Designing a minibinder against a HEPN domain-containing protein

The target is a HEPN domain-containing protein: MYESQELEFKNIHEAASEIRKIDVSEECVRIMSKKAVFLCIKLHNVRNAVANILKQEMISAKGDATVSQYTVNCAKENTDVLLMGTLSQYLCLISKMRLQGYYMGEKKAEYDAVASDIEKILKPRLQKK

The starting minibinder is: GSEIRKALLKIAAIDDAVDQFFAVSDFLDKFGKEAPEVMAQYLQAFAENVDNPGKVTRLFRQNIRNYLQ

Here is the predicted structure of the unmutated complex.
């Protein structure tokens, strides 16, 4: 009998508390804590080019994203985006989105703004106590 | 300028990788395209090493110091 428990963590500290009980190193606690907090983040009215890059980069980070079926055929100019992933996957995504901005010329600020918007949601989940 | 140099030195002094990540984010939001090669190197390295960001922090500190020479 395994006496299995469902757990959900709101932040890295709650995750770390449970992970530490498994007798792992503090390095392991730091790594695994960022993988144990899962978020869905919805962005509204994202320009199709940005939305497609968000989806591509989140899938590359091993998370996922949903965009409108009309994004590919350009039947609409914008789409809502639902992102799905762990804190570690979002940190990877944010870094990649800001990096992508360097290739976008005048639109770099749009990519930085998307990254910043996501960061505001993540920051309280990652703050040290 | 002097404001950019001070901001970069402040980031270089940060030891915690997550704190440094958010400080870099603040820099990019405020100063946009300043120090683009050093910042692009950081962003690429961080994305590749999200599980072990301490190496990125130390390397970035050295890259900032080299850039400001």

Every structure here is computed, and every verdict on binding comes from a prediction rather than a measurement.

1. The binder's Lys33, in helix 2, rests against the target's Lys108. What does the mutation Lys33 to Gln do? Result: The modelled interface is essentially unchanged, and the starting design stays. Gln33 keeps the same contact, which suggests that the neighbouring positive charges cost little.

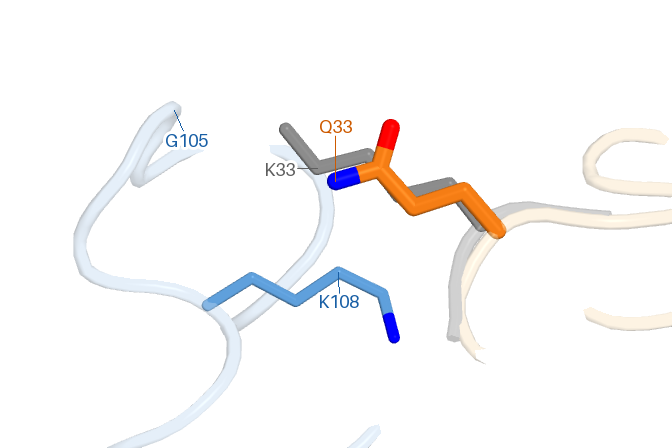
Lys33 to Gln near the target's Gly105 and Lys108, with the old side chain gray, the new one orange and target residues blue. The close-ups each come from a single predicted structure, whose polar contacts are dashed; the discussion ignores those that don't recur across predictions.

2. Asp16, in a binder loop, forms a salt bridge with the target's Lys128. What follows from Asp16 to Phe? Result: The modelled interface deteriorates sharply, and the mutation is dropped. The variant cannot be placed reliably on the target, so its contacts are unknown. A large aromatic ring may disturb this loop.

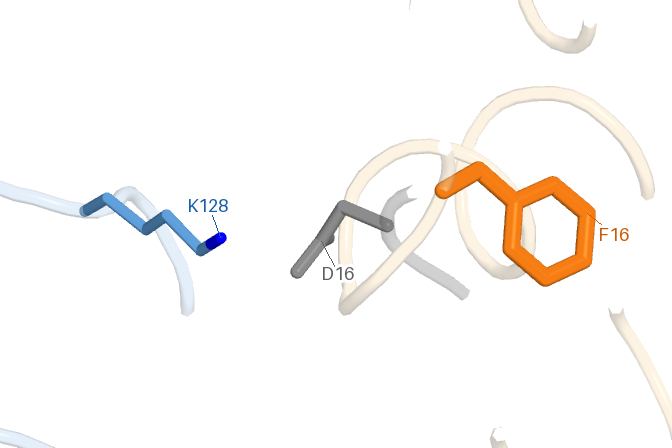
Asp16 to Phe beside the target's Lys128, with the variant laid onto the earlier design's pose.

3. The binder's Leu28, in helix 2, leans on the target's Arg98, while its loop residue Asp51 touches the target's Ile31 and pairs with Lys35. How do Leu28 to Ile and Asp51 to Tyr fare together? Result: The modelled interface holds steady, and neither is kept. Ile28 only grazes the target, and the binder's Leu43 loses a backbone hydrogen bond to the target's Ser95. Tyr51 lies against the target's Ile31, Lys35 and Ser88, perhaps making up for the lost salt bridge.

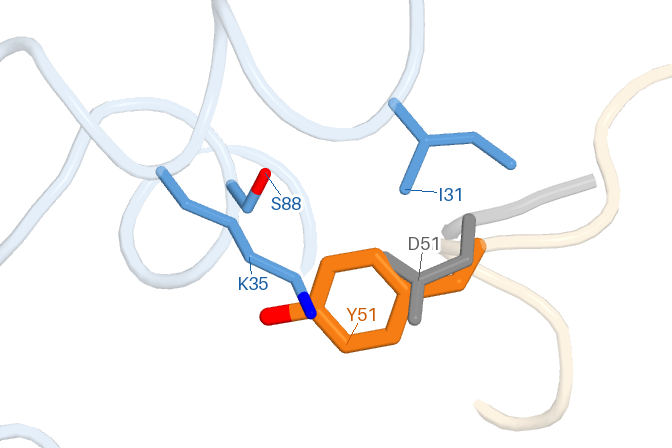
Asp51 to Tyr among the target's Ile31, Lys35 and Ser88.

4. Pro36, in the binder's helix 3, sits against the target's Tyr102. Does Pro36 to Thr make a difference? Result: Little changes in the modelled interface, so proline stays. Thr36 also meets Tyr102, and the binder's Pro53 now reaches the target's Ile31. Another compact side chain can apparently do proline's job.

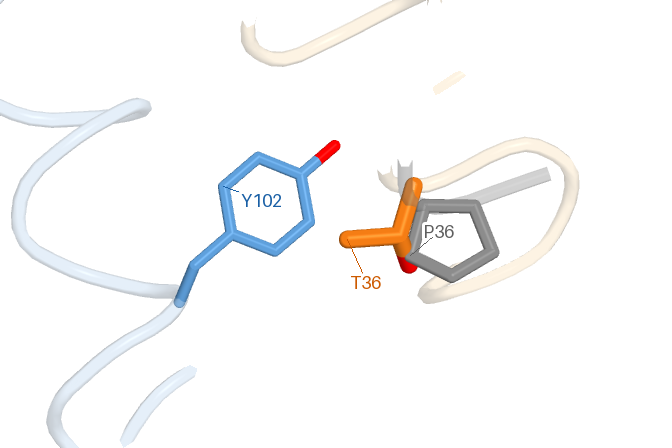
Pro36 to Thr next to the target's Tyr102.

5. The binder's Leu28 touches the target's Arg98. Its neighbour Asp29 forms a salt bridge with that arginine, hydrogen-bonds to the target's Ser116 and lies near the similarly charged Glu119. What comes of Leu28 to Ile with Asp29 to Thr? Result: The modelled interface stays about level, and both are set aside. The new residues make only faint contact. The binder's Met39 gains the target's Tyr102, while its Asp16 loses the bridge to Lys128. Relief from charge repulsion may offset the lost bonds.

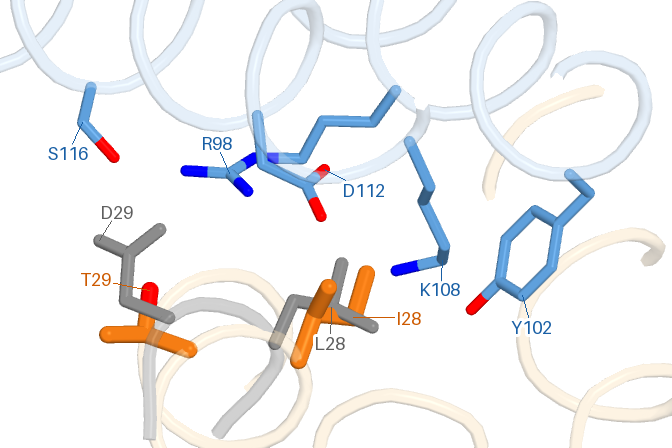
Leu28 to Ile and Asp29 to Thr, with the target's Arg98, Tyr102, Lys108, Asp112 and Ser116.

6. Gln44, in the binder's helix 3, contacts the target's Leu99, whereas Asn63, in its helix 4, has no lasting target contact. What happens with Gln44 to Arg and Asn63 to Leu? Result: The modelled interface improves, making this the best design so far. Arg44 keeps Leu99 and adds a hydrogen bond to the target's Tyr103, and the binder's Phe46 gains the target's Ser95. Arginine's longer reach is a plausible cause, though Leu63, still off the interface, could help indirectly.

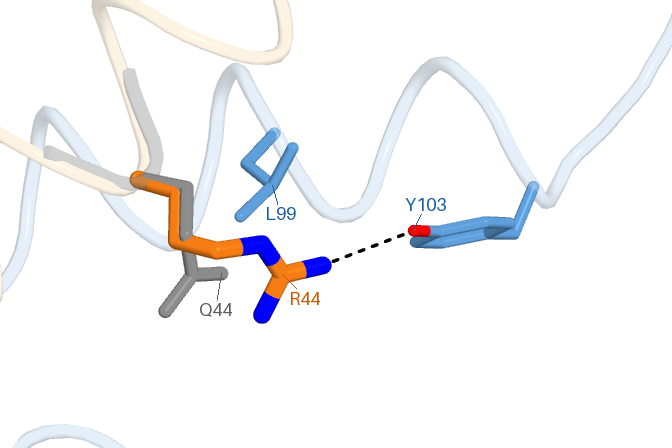
Gln44 to Arg with the target's Leu99 and Tyr103.

7. The binder's Leu28 now only brushes the target's Arg98 and Tyr102, and its Ala47, in helix 3, lies against the target's Lys96. What should we expect from Leu28 to Asp plus Ala47 to Ser? Result: The modelled interface deteriorates greatly, and the variant is discarded. Asp28 forms salt bridges with the target's Arg98 and Lys108 and a hydrogen bond to Tyr102, though it approaches the negative Asp112. Ser47 still touches Lys96. These contacts do not readily explain the loss or show which mutation causes it.

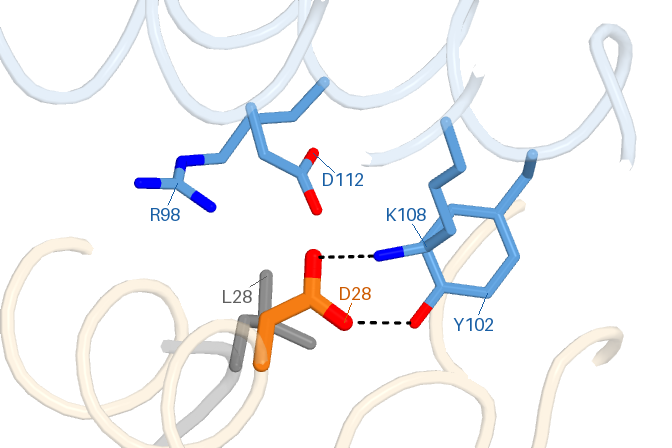
Leu28 to Asp amid the target's Arg98, Tyr102, Lys108 and Asp112.

8. In the binder's helix 2, Asp19 makes no persistent target contact, and Ser25 hydrogen-bonds to the target's Glu119. Where do Asp19 to Leu and Ser25 to Tyr lead? Result: There is a large deterioration in the modelled interface, and neither goes forward. Tyr25 presses against the target's Ile94, Arg98 and Glu119 and hydrogen-bonds to the backbone of Ile94 and Ser95, while the binder's Phe46 loses Ser95. The ring may crowd this spot, but Leu19, which stays clear of the target, could also be responsible.

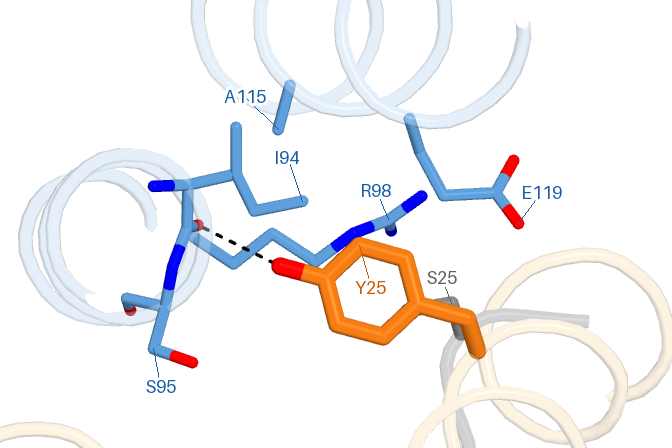
Ser25 to Tyr with the target's Ile94, Ser95, Arg98, Ala115 and Glu119.

9. Also in helix 2, the binder's Phe21 covers the target's Leu91, Ile94 and Ser95, and its Phe22 lies along the target's Glu119, Lys123 and Leu126. What about Phe21 to Leu with Phe22 to Tyr? Result: The modelled interface deteriorates severely, so both phenylalanines stay. No dependable arrangement of the complex emerges. Leucine may fill the hydrophobic patch less fully, or tyrosine's hydroxyl may be hard to accommodate.

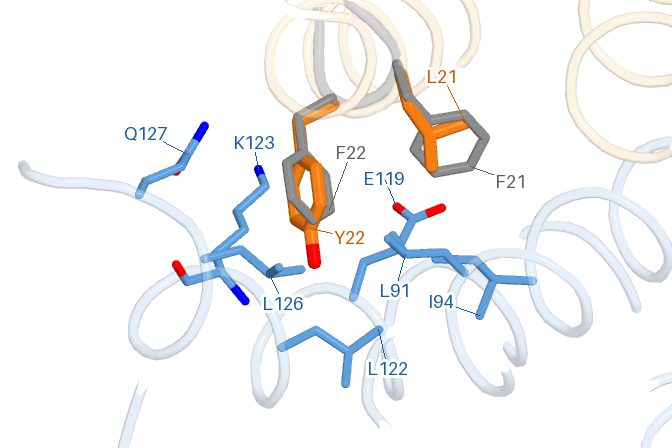
Phe21 to Leu and Phe22 to Tyr, overlaid on the earlier pose, near target residues including Leu91, Ile94, Glu119, Lys123 and Leu126.

10. The binder's Leu28 skims the target's Arg98 and Tyr102, and its Ala40, in helix 3, touches the same tyrosine. How does Leu28 to Asp fare alongside Ala40 to Met? Result: The modelled interface improves, and both join the best design so far. Asp28 again bridges to the target's Arg98 and Lys108 and bonds to Tyr102, while Met40 spreads across the target's Leu99, Tyr102 and Tyr103. The binder's Gly32 backbone and Met39 also engage Tyr102, and enclosing that ring probably helps. Ser47 now looks the likelier problem in variant 7.

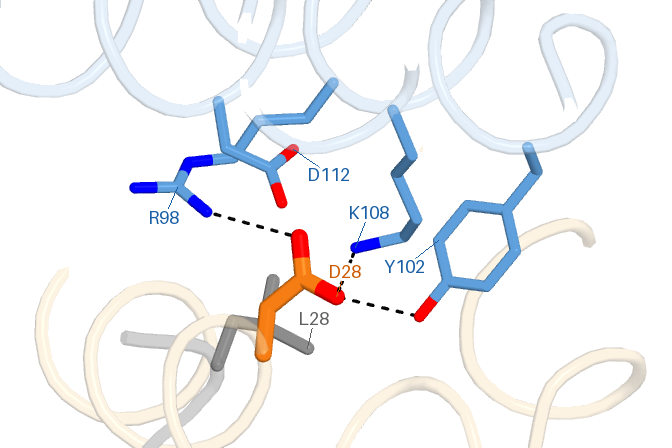
Leu28 to Asp facing the target's Arg98, Tyr102, Lys108 and Asp112.

11. The binder's Asp51 still touches the target's Ile31 and forms a salt bridge with Lys35. What is the effect of Asp51 to Val? Result: The modelled interface deteriorates markedly, and aspartate is retained. Val51 hardly reaches the target's Ile31, Lys35 and Ser88, and the binder's Leu43 loses its backbone hydrogen bond. Since tyrosine is tolerated in variant 3, this position seems to need either a charge partner for Lys35 or broad contact, and valine offers neither.

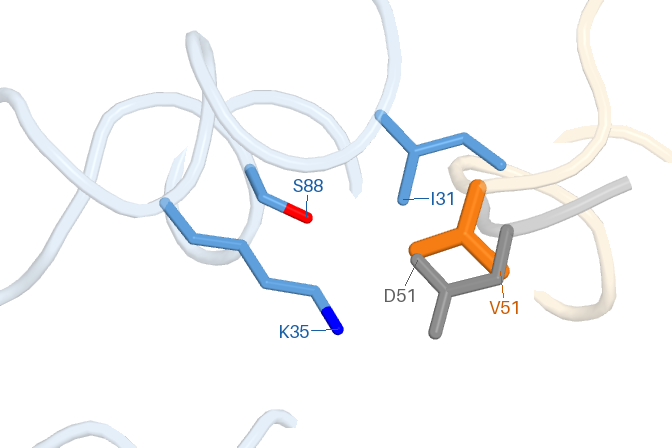
Asp51 to Val near the target's Ile31, Lys35 and Ser88.

12. The binder's Pro36 and Met40 both meet the target's Tyr102, and Met40 also covers Leu99 and Tyr103. What do Pro36 to Phe and Met40 to Ala bring? Result: A steep deterioration of the modelled interface rules the variant out. Its placement is too uncertain to read contacts from. Earlier designs manage with Ala40, so the bulk of Phe36 is a suspect, although losing methionine may contribute.

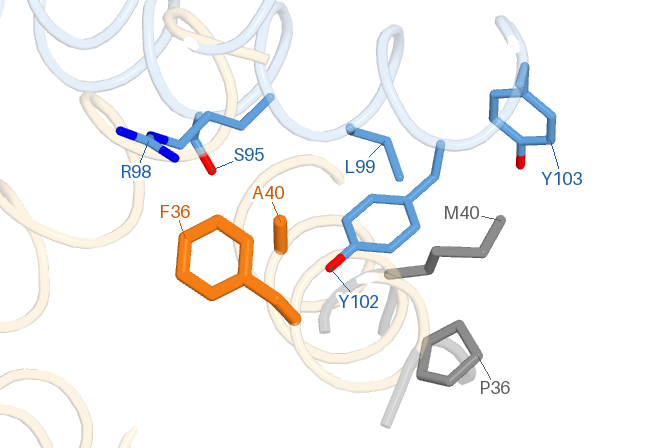
Pro36 to Phe and Met40 to Ala, superimposed on the earlier pose, with the target's Ser95, Arg98, Leu99, Tyr102 and Tyr103.

13. The binder's Ser25 hydrogen-bonds to the target's Glu119 and now also touches Arg98. How does Ser25 to Leu turn out? Result: The modelled interface improves, and Leu25 enters the best design so far. It gives up the hydrogen bond but nestles against both residues, while the binder's Phe21 and Phe22 gain contact with the target's Leu91. Charged side chains have nonpolar stems, and leucine probably fits against these without tyrosine's bulk.

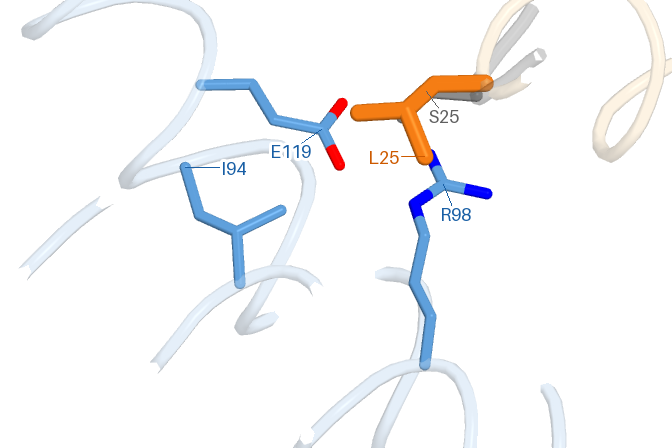
Ser25 to Leu among the target's Ile94, Arg98 and Glu119.

14. The binder's Pro36 rests on the target's Tyr102, and its Ala47 on the target's Lys96. What follows from Pro36 to Ser and Ala47 to Met? Result: The modelled interface deteriorates, and neither is adopted. Ser36 keeps Tyr102, and Met47 reaches the target's Leu99 as well as Lys96, but the binder loses its Asp16 salt bridge and Leu43 backbone hydrogen bond. The larger residue at 47 may shift the binder, though serine's part cannot be separated out.

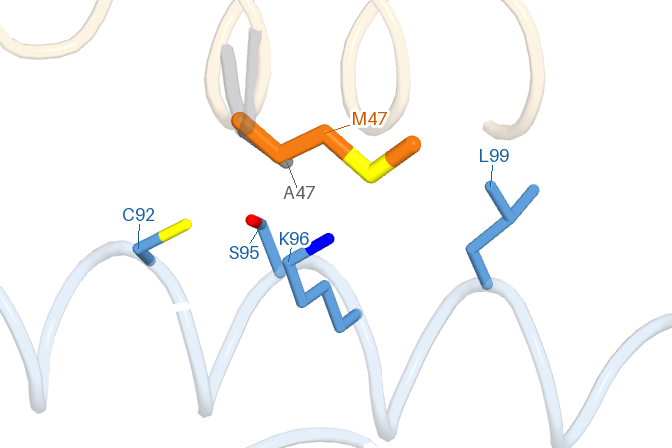
Ala47 to Met with the target's Cys92, Ser95, Lys96 and Leu99.

15. The binder's Asp28 pairs with the target's Arg98 and hydrogen-bonds to Tyr102, while lying near the target's negative Asp112. What does Asp28 to Ile do? Result: The modelled interface deteriorates heavily, so Asp28 remains. Ile28 makes only glancing contact with the target's Arg98, Tyr102 and Lys108, and the binder's Gly32 loses its backbone bond to Tyr102. This single mutation suggests that aspartate's polar interactions outweigh any repulsion from Asp112.

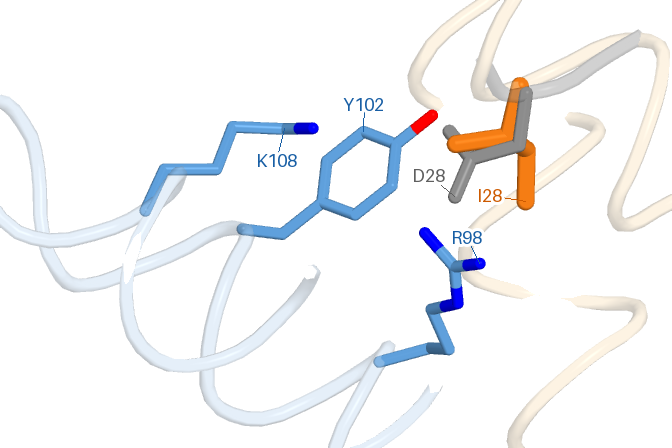
Asp28 to Ile beside the target's Arg98, Tyr102 and Lys108.

16. In helix 2, the binder's Phe21 lies over the target's Leu91, Ile94 and Ser95, while its Asp26 scarcely meets the target's Lys123. What comes of Phe21 to His with Asp26 to Tyr? Result: The modelled interface deteriorates sharply, and both are rejected. The prediction finds no trustworthy placement, leaving no contacts to interpret. The more polar histidine may suit the hydrophobic patch poorly, but Tyr26 could share the blame.

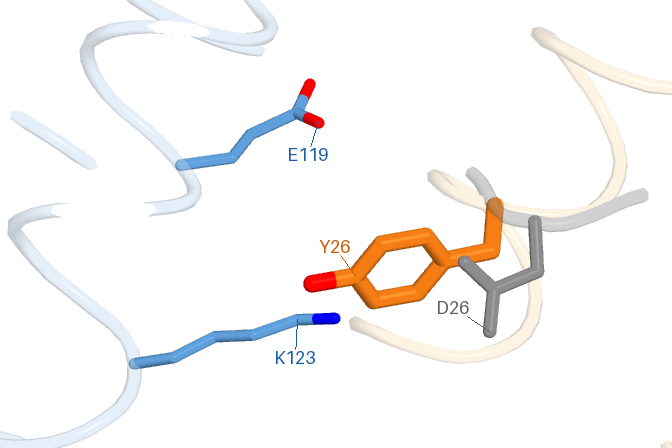
Asp26 to Tyr near the target's Glu119 and Lys123, with the variant laid onto the earlier pose.

The best design overall is variant 13, which carries Ser25 to Leu, Leu28 to Asp, Ala40 to Met, Gln44 to Arg and Asn63 to Leu. Its modelled interface is confidently predicted and greatly improved over the start. Its sequence is: GSEIRKALLKIAAIDDAVDQFFAVLDFDDKFGKEAPEVMMQYLRAFAENVDNPGKVTRLFRQLIRNYLQ

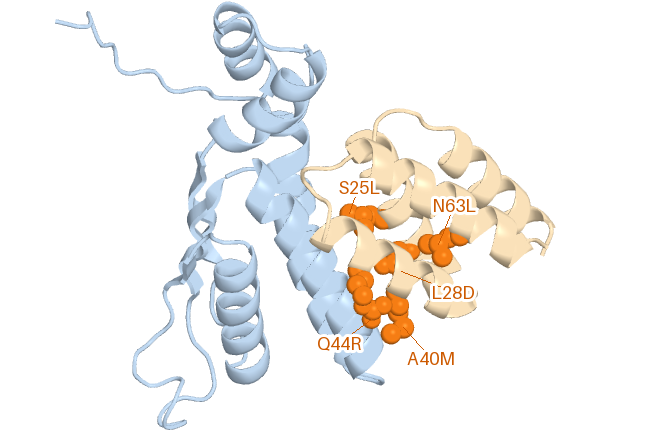
The final complex, with the target pale blue, the binder pale orange and side chains that differ from the start as orange spheres.

What, then, does this target want from a binder? Along the binder's helix 2, the predictions favor phenylalanines at 21 and 22 against the target's Leu91, Ile94 and Leu126, although neither is tested alone. They favor a medium-sized hydrophobic residue, leucine, at 25 against the target's Arg98 and Glu119, and aspartate at 28 to engage Arg98 and Tyr102. Single mutations support these last two choices.

Along helix 3, where the evidence comes mostly from paired mutations, the predictions favor a compact residue at 36, methionine at 40 across the target's Leu99, Tyr102 and Tyr103, arginine at 44 reaching Tyr103, and alanine at 47. In the binder's loops, they favor keeping aspartates at 16 and 51 opposite the target's Lys128 and Lys35, with tyrosine apparently tolerated at 51.

For predicted binding, the clearest things to avoid in the binder are Phe16, Ile28 in place of aspartate, and Val51. Large rings at 25 or 36, and replacements for Phe21, Phe22 or Ala47, also look unfavorable, though each is seen only alongside another mutation.